Q: The target is ribosomal-protein-alanine acetyltransferase from Bacteroides.

Target sequence: MLHIEKVEKSSEFILESVSKLISQLTSGDVYFTKSDFDNIISSECSNLYLLYNDDIIVGMFTLAHYITPTGKKYWLEDVVISEDMRGQSLGKRMVEEAIRIVSKDGKSKLMLTSKPSRIVANKLYQSVGFQKKETNVYKMDFDK

Starting minibinder sequence: SAEEEAKKRLKKAEKKAKKIKDKKAKKLVLKMVKIAKKPLAPKAKEKMDKLQDKVEKLARKFKDEKYRHKVRFTAHRVAQQFVIIREERKKQ

Computed backbone of the complex, before any changes:
């Protein structure tokens, strides 16, 4: 049975499961510590959600949010599906749940980024109501 | 409601906990269930955290990966529902 649930309690079980999913996203170079996990659990602004198939964690996503003078903004981050569950509609289900969660919180915007090369994913996002925004994303790295 | 759904998940996790074969693991997880049923009791969060850690340490000794996973999952489900129920009752 598929079930999406916000993580409310840290544990070694969840830390291991999440770390395994992260390794799919970043080729295994990211170290996700217990301290990092505890910071997420204590945050009011960053919420981790897990997709369960019965007792197996098969996906995750993060909803982050903040308020600026131009309104409340949500971001959908780190959408991952376990390699063992590739195929039908799990990505759509997680994206639809994220939309449902945000839609209940009143007036806001839900944002995400996606590489142009991700043709199937980009069509999915538009099919569920996202509009392509013509803007640039600039970054500056601070490593030290 | 979020509390009613969490109580249903807790009852299901309790049924799974009663089927745990290892006597020590079964005892620990059932103690977690007992605490989750009284989530506002003094030191309930501290006791839950300690019991979950004990289950994790014990489960690492199990050789059967599927069995180890089921025990760890069941314990996590109990702890997760405990937090949900506790937070919902604090709002009342």
């Amino acid at each position: 049975m598929l079930h999406i649930e916000k993580v409310e309690k840290s544990s070694e079980f969840i830390l291991e499961s999440v770390s395994k999913l992260i390794s799919q996203l970043t080729s295994g170079d990211v170290y996700f510590t217990k301290s990092d996990f505890d910071n997420i659990i204590s945050s009011e602004c960053s919420n981790l959600y897990l997709l369960y198939n019965d007792d197996i964690i098969v996906g995750m996503f993060t909803l982050a949010h903040y308020i600026t003078p131009t309104g409340k903004k949500y971001w959908l981050e780190d959408v991952v599906i376990s390699e063992d569950m590739r195929g039908q509609s799990l990505g759509k289900r997680m994206v639809e749940e994220a939309i449902r969660i945000v839609s209940k919180d009143g007036k806001s915007k839900l944002m995400l980024t996606s590489k142009p090369s991700r043709i199937v994913a980009n069509k999915l996002y538009q099919s569920v109501g996202f509009q392509k925004k013509e803007t640039n994303v600039y970054k500056m790295d601070f490593d030290k | 409601s979020a509390e009613e759904e969490a109580k249903k998940r807790l009852k299901k996790a309790e049924k799974k906990a009663k089927k745990i074969k290892d006597k020590k693991a079964k005892k620990l997880v059932l103690k977690m269930v007992k605490i989750a049923k009284k989530p506002l009791a003094p030191k309930a969060k501290e006791k839950m955290d300690k019991l979950q850690d004990k289950v994790e340490k014990l489960a690492r000794k199990f050789k059967d990966e599927k069995y180890r996973h089921k025990v760890r999952f069941t314990a996590h489900r109990v702890a997760q529902q405990f937090v949900i129920i506790r937070e919902e009752r604090k709002k009342q």

A: All structures and binding outcomes here are computed, and none is measured in an experiment.

Q: What does F73K do in the binder's fourth helix?

A: It is predicted to be very damaging. Phe73 rests against the target's Phe13, Tyr52 and Asp55, and with lysine there the binder has no reliable modelled position. A flexible, charged chain is probably a poor substitute for a ring beside two aromatic residues.

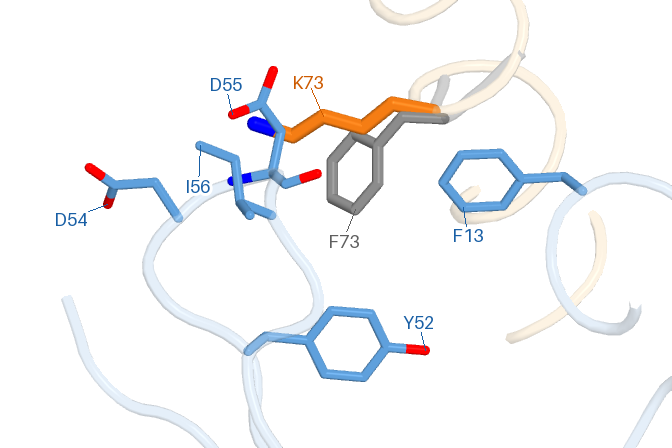
F73K laid onto the earlier pose, with the old side chain gray, the new one orange and target residues, including Phe13, Tyr52 and Asp55, blue. The close-ups each come from a single predicted structure, whose polar contacts are dashed; a bond that most other predictions lack is treated as absent in the text.

Q: What about R9E, in the first helix?

A: Predicted binding is about the same. Arg9 forms a salt bridge with the target's Glu5, while glutamate makes no lasting contact, so that bridge seems dispensable. The starting design remains the best design so far.

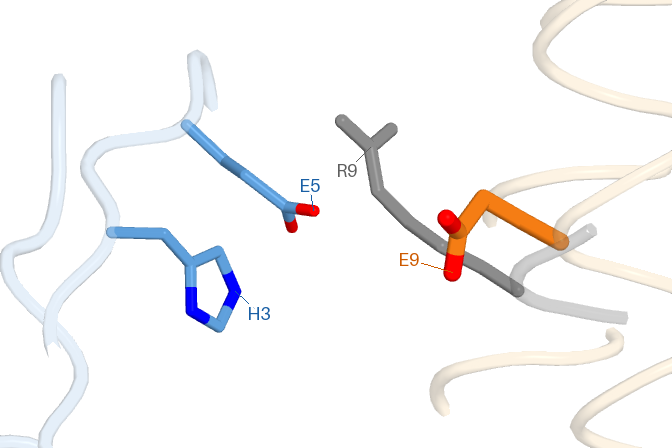
R9E with the target's His3 and Glu5.

Q: How does Q52S+E56M+R77D fare, across the third and fourth helices?

A: This variant is expected to be a much weaker binder. Originally, Gln52 hydrogen-bonds to the target's Lys9, Glu56 lies against Glu12, and Arg77 pairs with Glu5. Asp77 could repel Glu5, but the variant's placement is uncertain and no single mutation can be blamed.

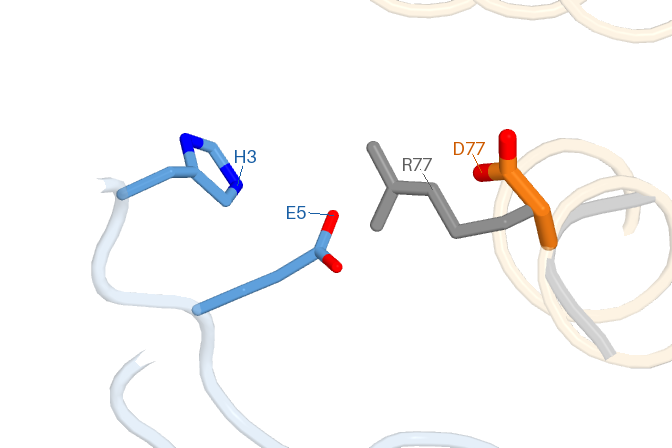
R77D laid onto the earlier pose, near the target's His3 and Glu5.

Q: And E56Y on its own?

A: It is predicted to bind far worse. The binder's Glu56 touches the target's Glu12 despite their like charges, yet removing that apparent repulsion leaves no convincing complex. The ring may be too bulky, though the contacts do not settle this.

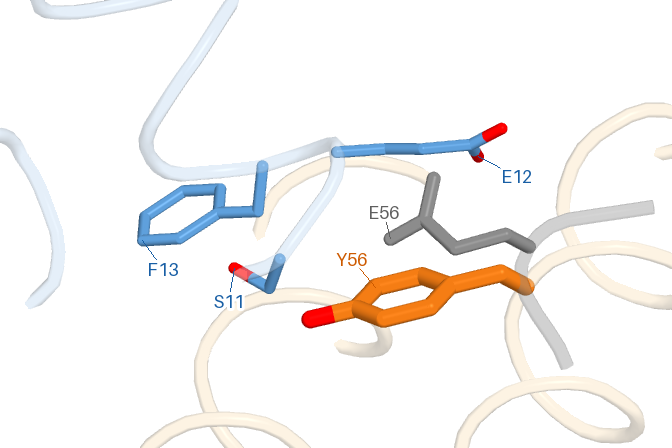
E56Y with the target's Ser11, Glu12 and Phe13.

Q: What happens with D49L, in the third helix?

A: Predicted binding is much weaker. Asp49 makes a salt bridge with the target's Lys9, which leucine cannot do. The variant has no dependable binding mode, suggesting that this charge pair helps locate the binder.

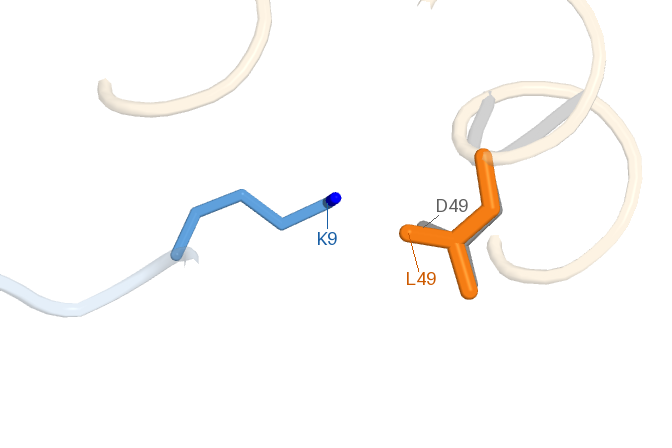
D49L laid onto the earlier pose, beside the target's Lys9.

Q: How about R77G?

A: The mutation is predicted to be severely damaging, and the binder's placement becomes uncertain. Glycine cannot keep Arg77's salt bridge to the target's Glu5. It also tends to destabilize helices, so the lost bridge may be only part of the cost.

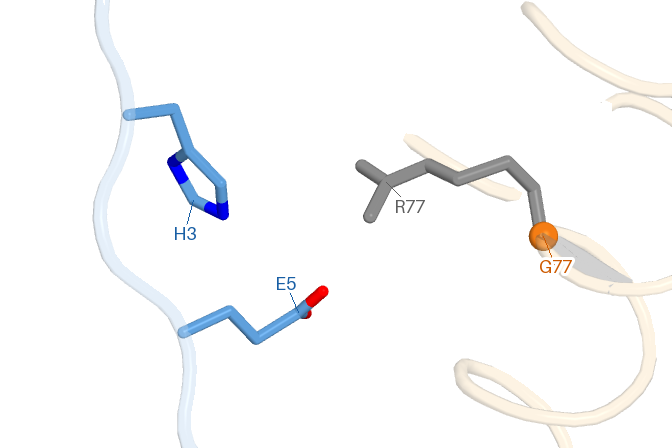
R77G laid onto the earlier pose, near the target's His3 and Glu5.

Q: What does E87K do, further along the fourth helix?

A: It is predicted to be advantageous. Glu87 has no stable contact with the target, whereas Lys87 forms a salt bridge with its Glu8. Putting a positive charge beside that acid plausibly explains the gain, and this becomes the best design so far.

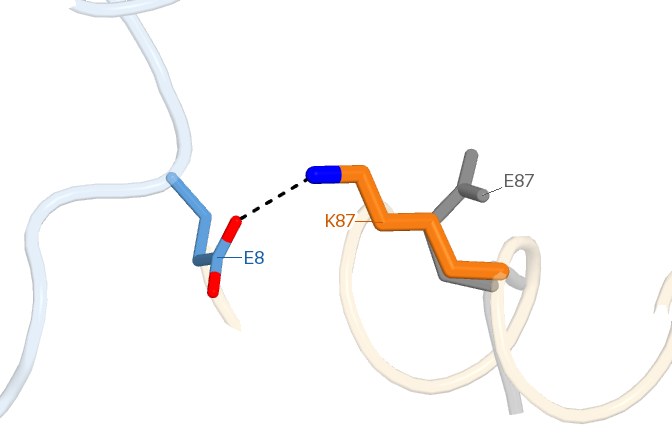
E87K with the target's Glu8.

Q: With Lys87 in place, what about F73L?

A: The variant is predicted to bind worse. Leucine still touches the target's Phe13 and Asp55 but no longer reaches Tyr52. Elsewhere, the binder's Lys16 gains a salt bridge to Asp55, while His76 leaves Phe13 and Arg77 loses Glu5. The larger ring appears to seat this helix better, and Phe73 stays.

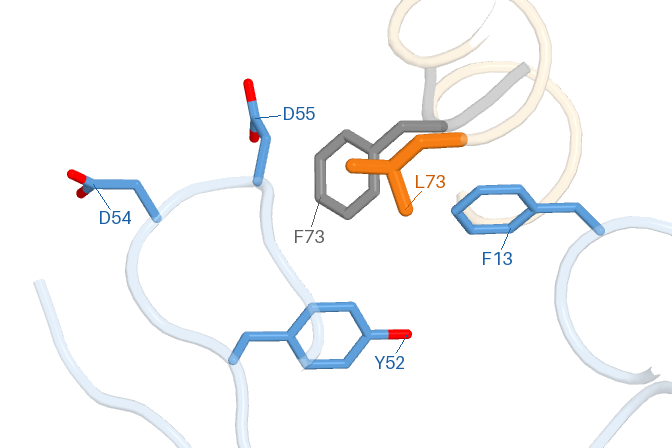
F73L with the target's Phe13, Tyr52, Asp54 and Asp55.

Q: And D49Q+F73N+R77M?

A: Predicted binding is far weaker, with no trustworthy arrangement of the two proteins. The mutations remove the charges that pair with the target's Lys9 and Glu5, along with the ring that meets Phe13 and Tyr52. Their separate costs cannot be told apart.

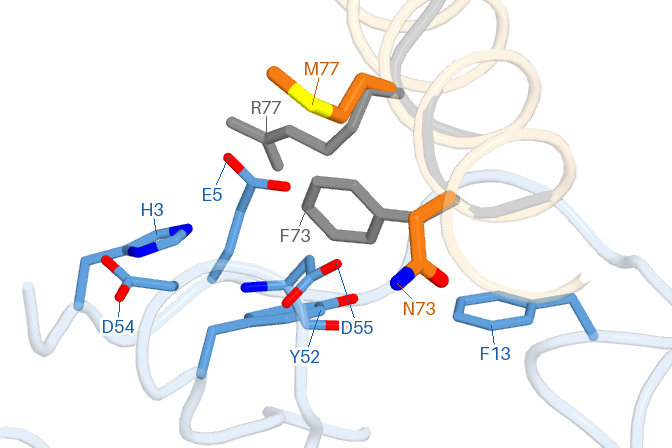
F73N+R77M laid onto the earlier pose, near the target's Glu5, Phe13, Tyr52 and Asp55.

Q: What comes of A79K, in the fourth helix?

A: It is expected to be a far weaker binder. Ala79 sits against the target's Lys9, and the variant has no well-defined position on the target. Another lysine probably brings both crowding and charge repulsion to a spot suited to a methyl group.

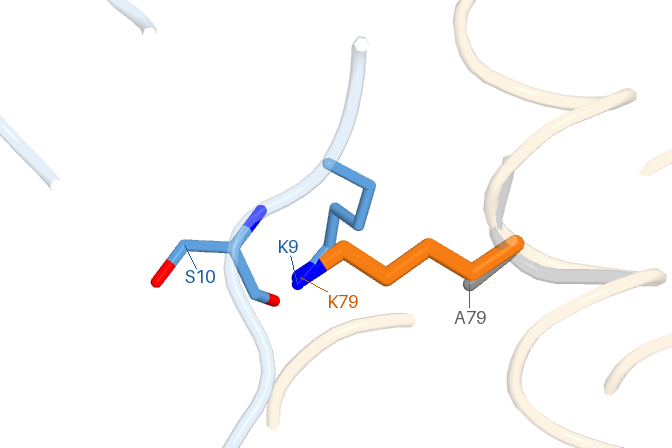
A79K laid onto the earlier pose, beside the target's Lys9 and Ser10.

Q: What about H76L, one turn earlier?

A: This is predicted to be highly damaging. His76 hydrogen-bonds to the target's Ser11 while nestling against Phe13 and Ile14. Leucine offers neither a flat ring nor a hydrogen-bonding group, which may be why no reliable complex emerges.

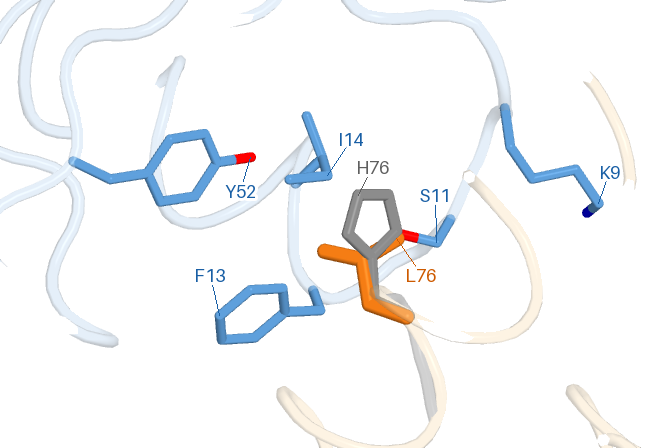
H76L laid onto the earlier pose, near the target's Ser11, Phe13 and Ile14.

Q: How does V29L+R68K+Q81N turn out?

A: It is predicted to bind better. Position 29, in the second helix, and position 68, in the fourth, make no persistent target contact before or after. Gln81 only grazes the target's Glu5, and Asn81 has no regular partner. The contacts do not explain the gain or single out a mutation, and all three join the best design so far.

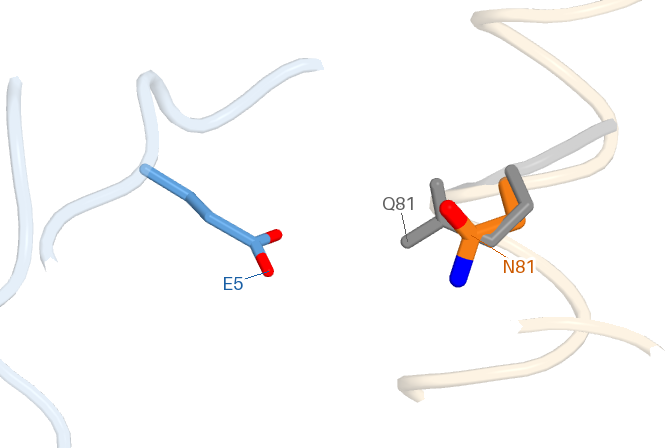
Q81N with the target's Glu5.

Q: What does K8R do, in the first helix?

A: It is predicted to be tolerated, with essentially no change in binding. Both side chains are positive and neither engages the target consistently. The binder keeps Lys8.

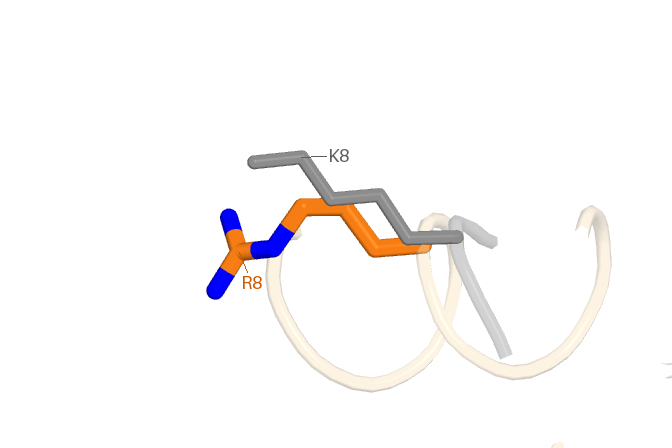
K8R, with no target residue near enough to be drawn.

Q: And Q80W, in the fourth helix?

A: The variant is predicted to bind much worse. Gln80 hydrogen-bonds to the target's backbone at Lys6, Glu8 and Lys9. Tryptophan lies against Glu5 and Glu8 but keeps only the Lys6 bond, and the binder's His69 gains packing against Asp55 and Ile56. The added packing apparently cannot replace an amide that both donates and accepts hydrogen bonds.

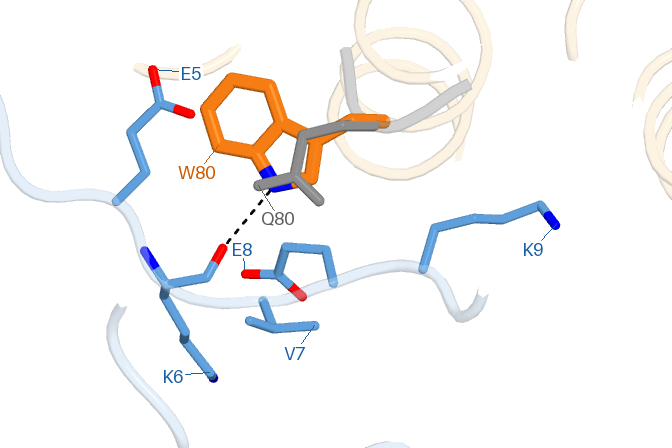
Q80W with the target's Glu5 through Lys9.

Q: What happens with R72L, in the same helix?

A: Predicted binding is stronger. Arg72 touches the target's Phe13 and forms a salt bridge with Glu16, while leucine gives up the bridge and fits against both Glu12 and Phe13. The binder's Gln52 and Glu56 gain hydrogen bonds to the backbone of Ser10 and Glu12, and His69 gains one to Asp55, though His76 loses one to Tyr52. An uncharged side chain may let the surfaces settle together better. This is now the best design so far.

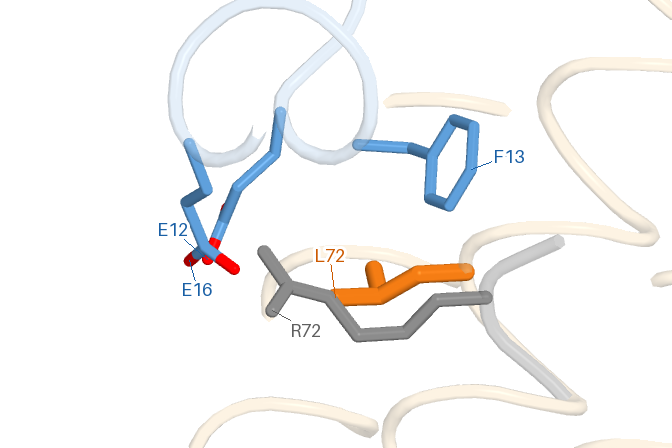
R72L with the target's Glu12, Phe13 and Glu16.

Q: What about H76W?

A: It is expected to be a much weaker binder. Tryptophan reaches the target's Ile14 and Tyr52 and hydrogen-bonds to the backbone of Lys9, but loses histidine's contacts with Ser11 and Phe13. The binder's Arg77 gains a bond to His3, while Leu72 leaves Glu12. Taken with H76L, this suggests the site needs a compact polar ring that can bond to Ser11.

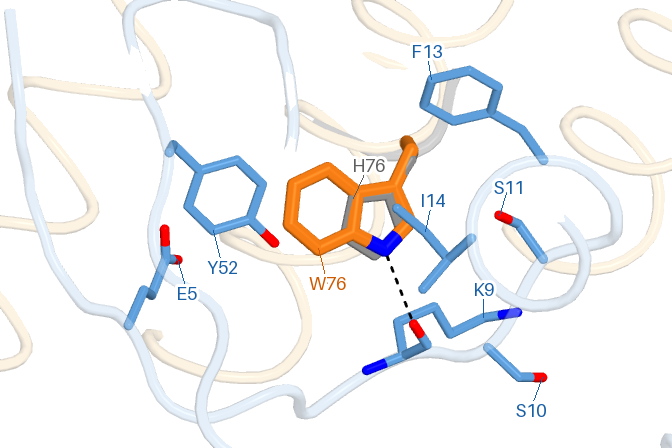
H76W with target residues including Lys9, Ser11, Phe13, Ile14 and Tyr52.

Q: How does E56L fare?

A: It is predicted to be strongly damaging. Leucine still touches the target's Glu12 but cannot keep Glu56's hydrogen bond to that residue's backbone. The binder's Gln52 also loses its bond to Ser10, and Arg9 loses Glu5. Since tyrosine also does poorly here, glutamate's shape and polar tip seem to outweigh the nearby like charge.

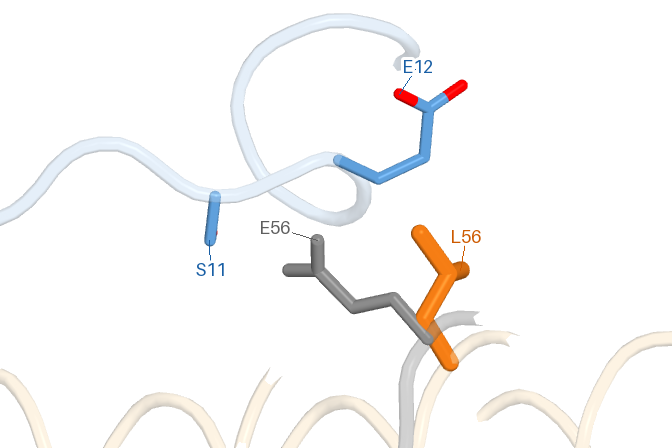
E56L with the target's Ser11 and Glu12.

Q: And L72Y?

A: Predicted binding is essentially unchanged. Tyrosine keeps leucine's contacts with the target's Glu12 and Phe13 and adds Glu16, without clear benefit. Either uncharged side chain seems able to cover this patch, and Leu72 stays.

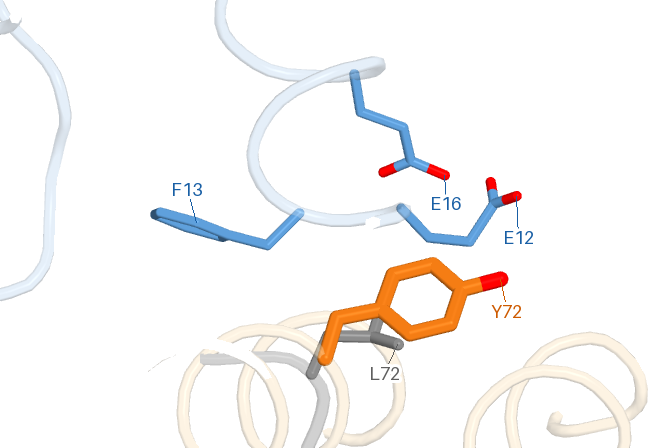
L72Y with the target's Glu12, Phe13 and Glu16.

Q: Which design is best overall?

A: The one carrying V29L+R68K+R72L+Q81N+E87K. It is predicted to bind far better than the starting design, and its interface is modelled with confidence.

Final sequence: SAEEEAKKRLKKAEKKAKKIKDKKAKKLLLKMVKIAKKPLAPKAKEKMDKLQDKVEKLARKFKDEKYKHKVLFTAHRVAQNFVIIRKERKKQ

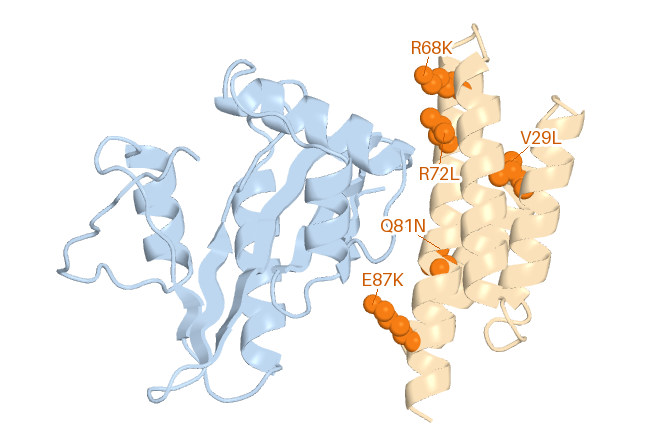
The final complex, with the target pale blue, the binder pale orange and side chains that differ from the start as orange spheres.

Q: What does this target want from a binder?

A: The predictions favor an interface carried by the binder's third and fourth helices. Around the target's Phe13, they favor an aromatic ring at 73 that also reaches Tyr52, histidine at 76 to bond with Ser11, and leucine or tyrosine at 72. Along the neighboring loop, they favor glutamine at 80 for backbone hydrogen bonds and a small residue at 79 beside Lys9.

The favored charge pairs join the binder's Asp49, Arg77 and Lys87 to the target's Lys9, Glu5 and Glu8, respectively. Glu56 is worth keeping despite its closeness to Glu12, whereas the salt bridges from Arg9 and Arg72 appear expendable.

The predictions argue against hydrophobic replacements for the polar residues at 49, 56, 76 and 80, against lysine at 73 or 79, against shrinking Phe73, and against glycine at 77.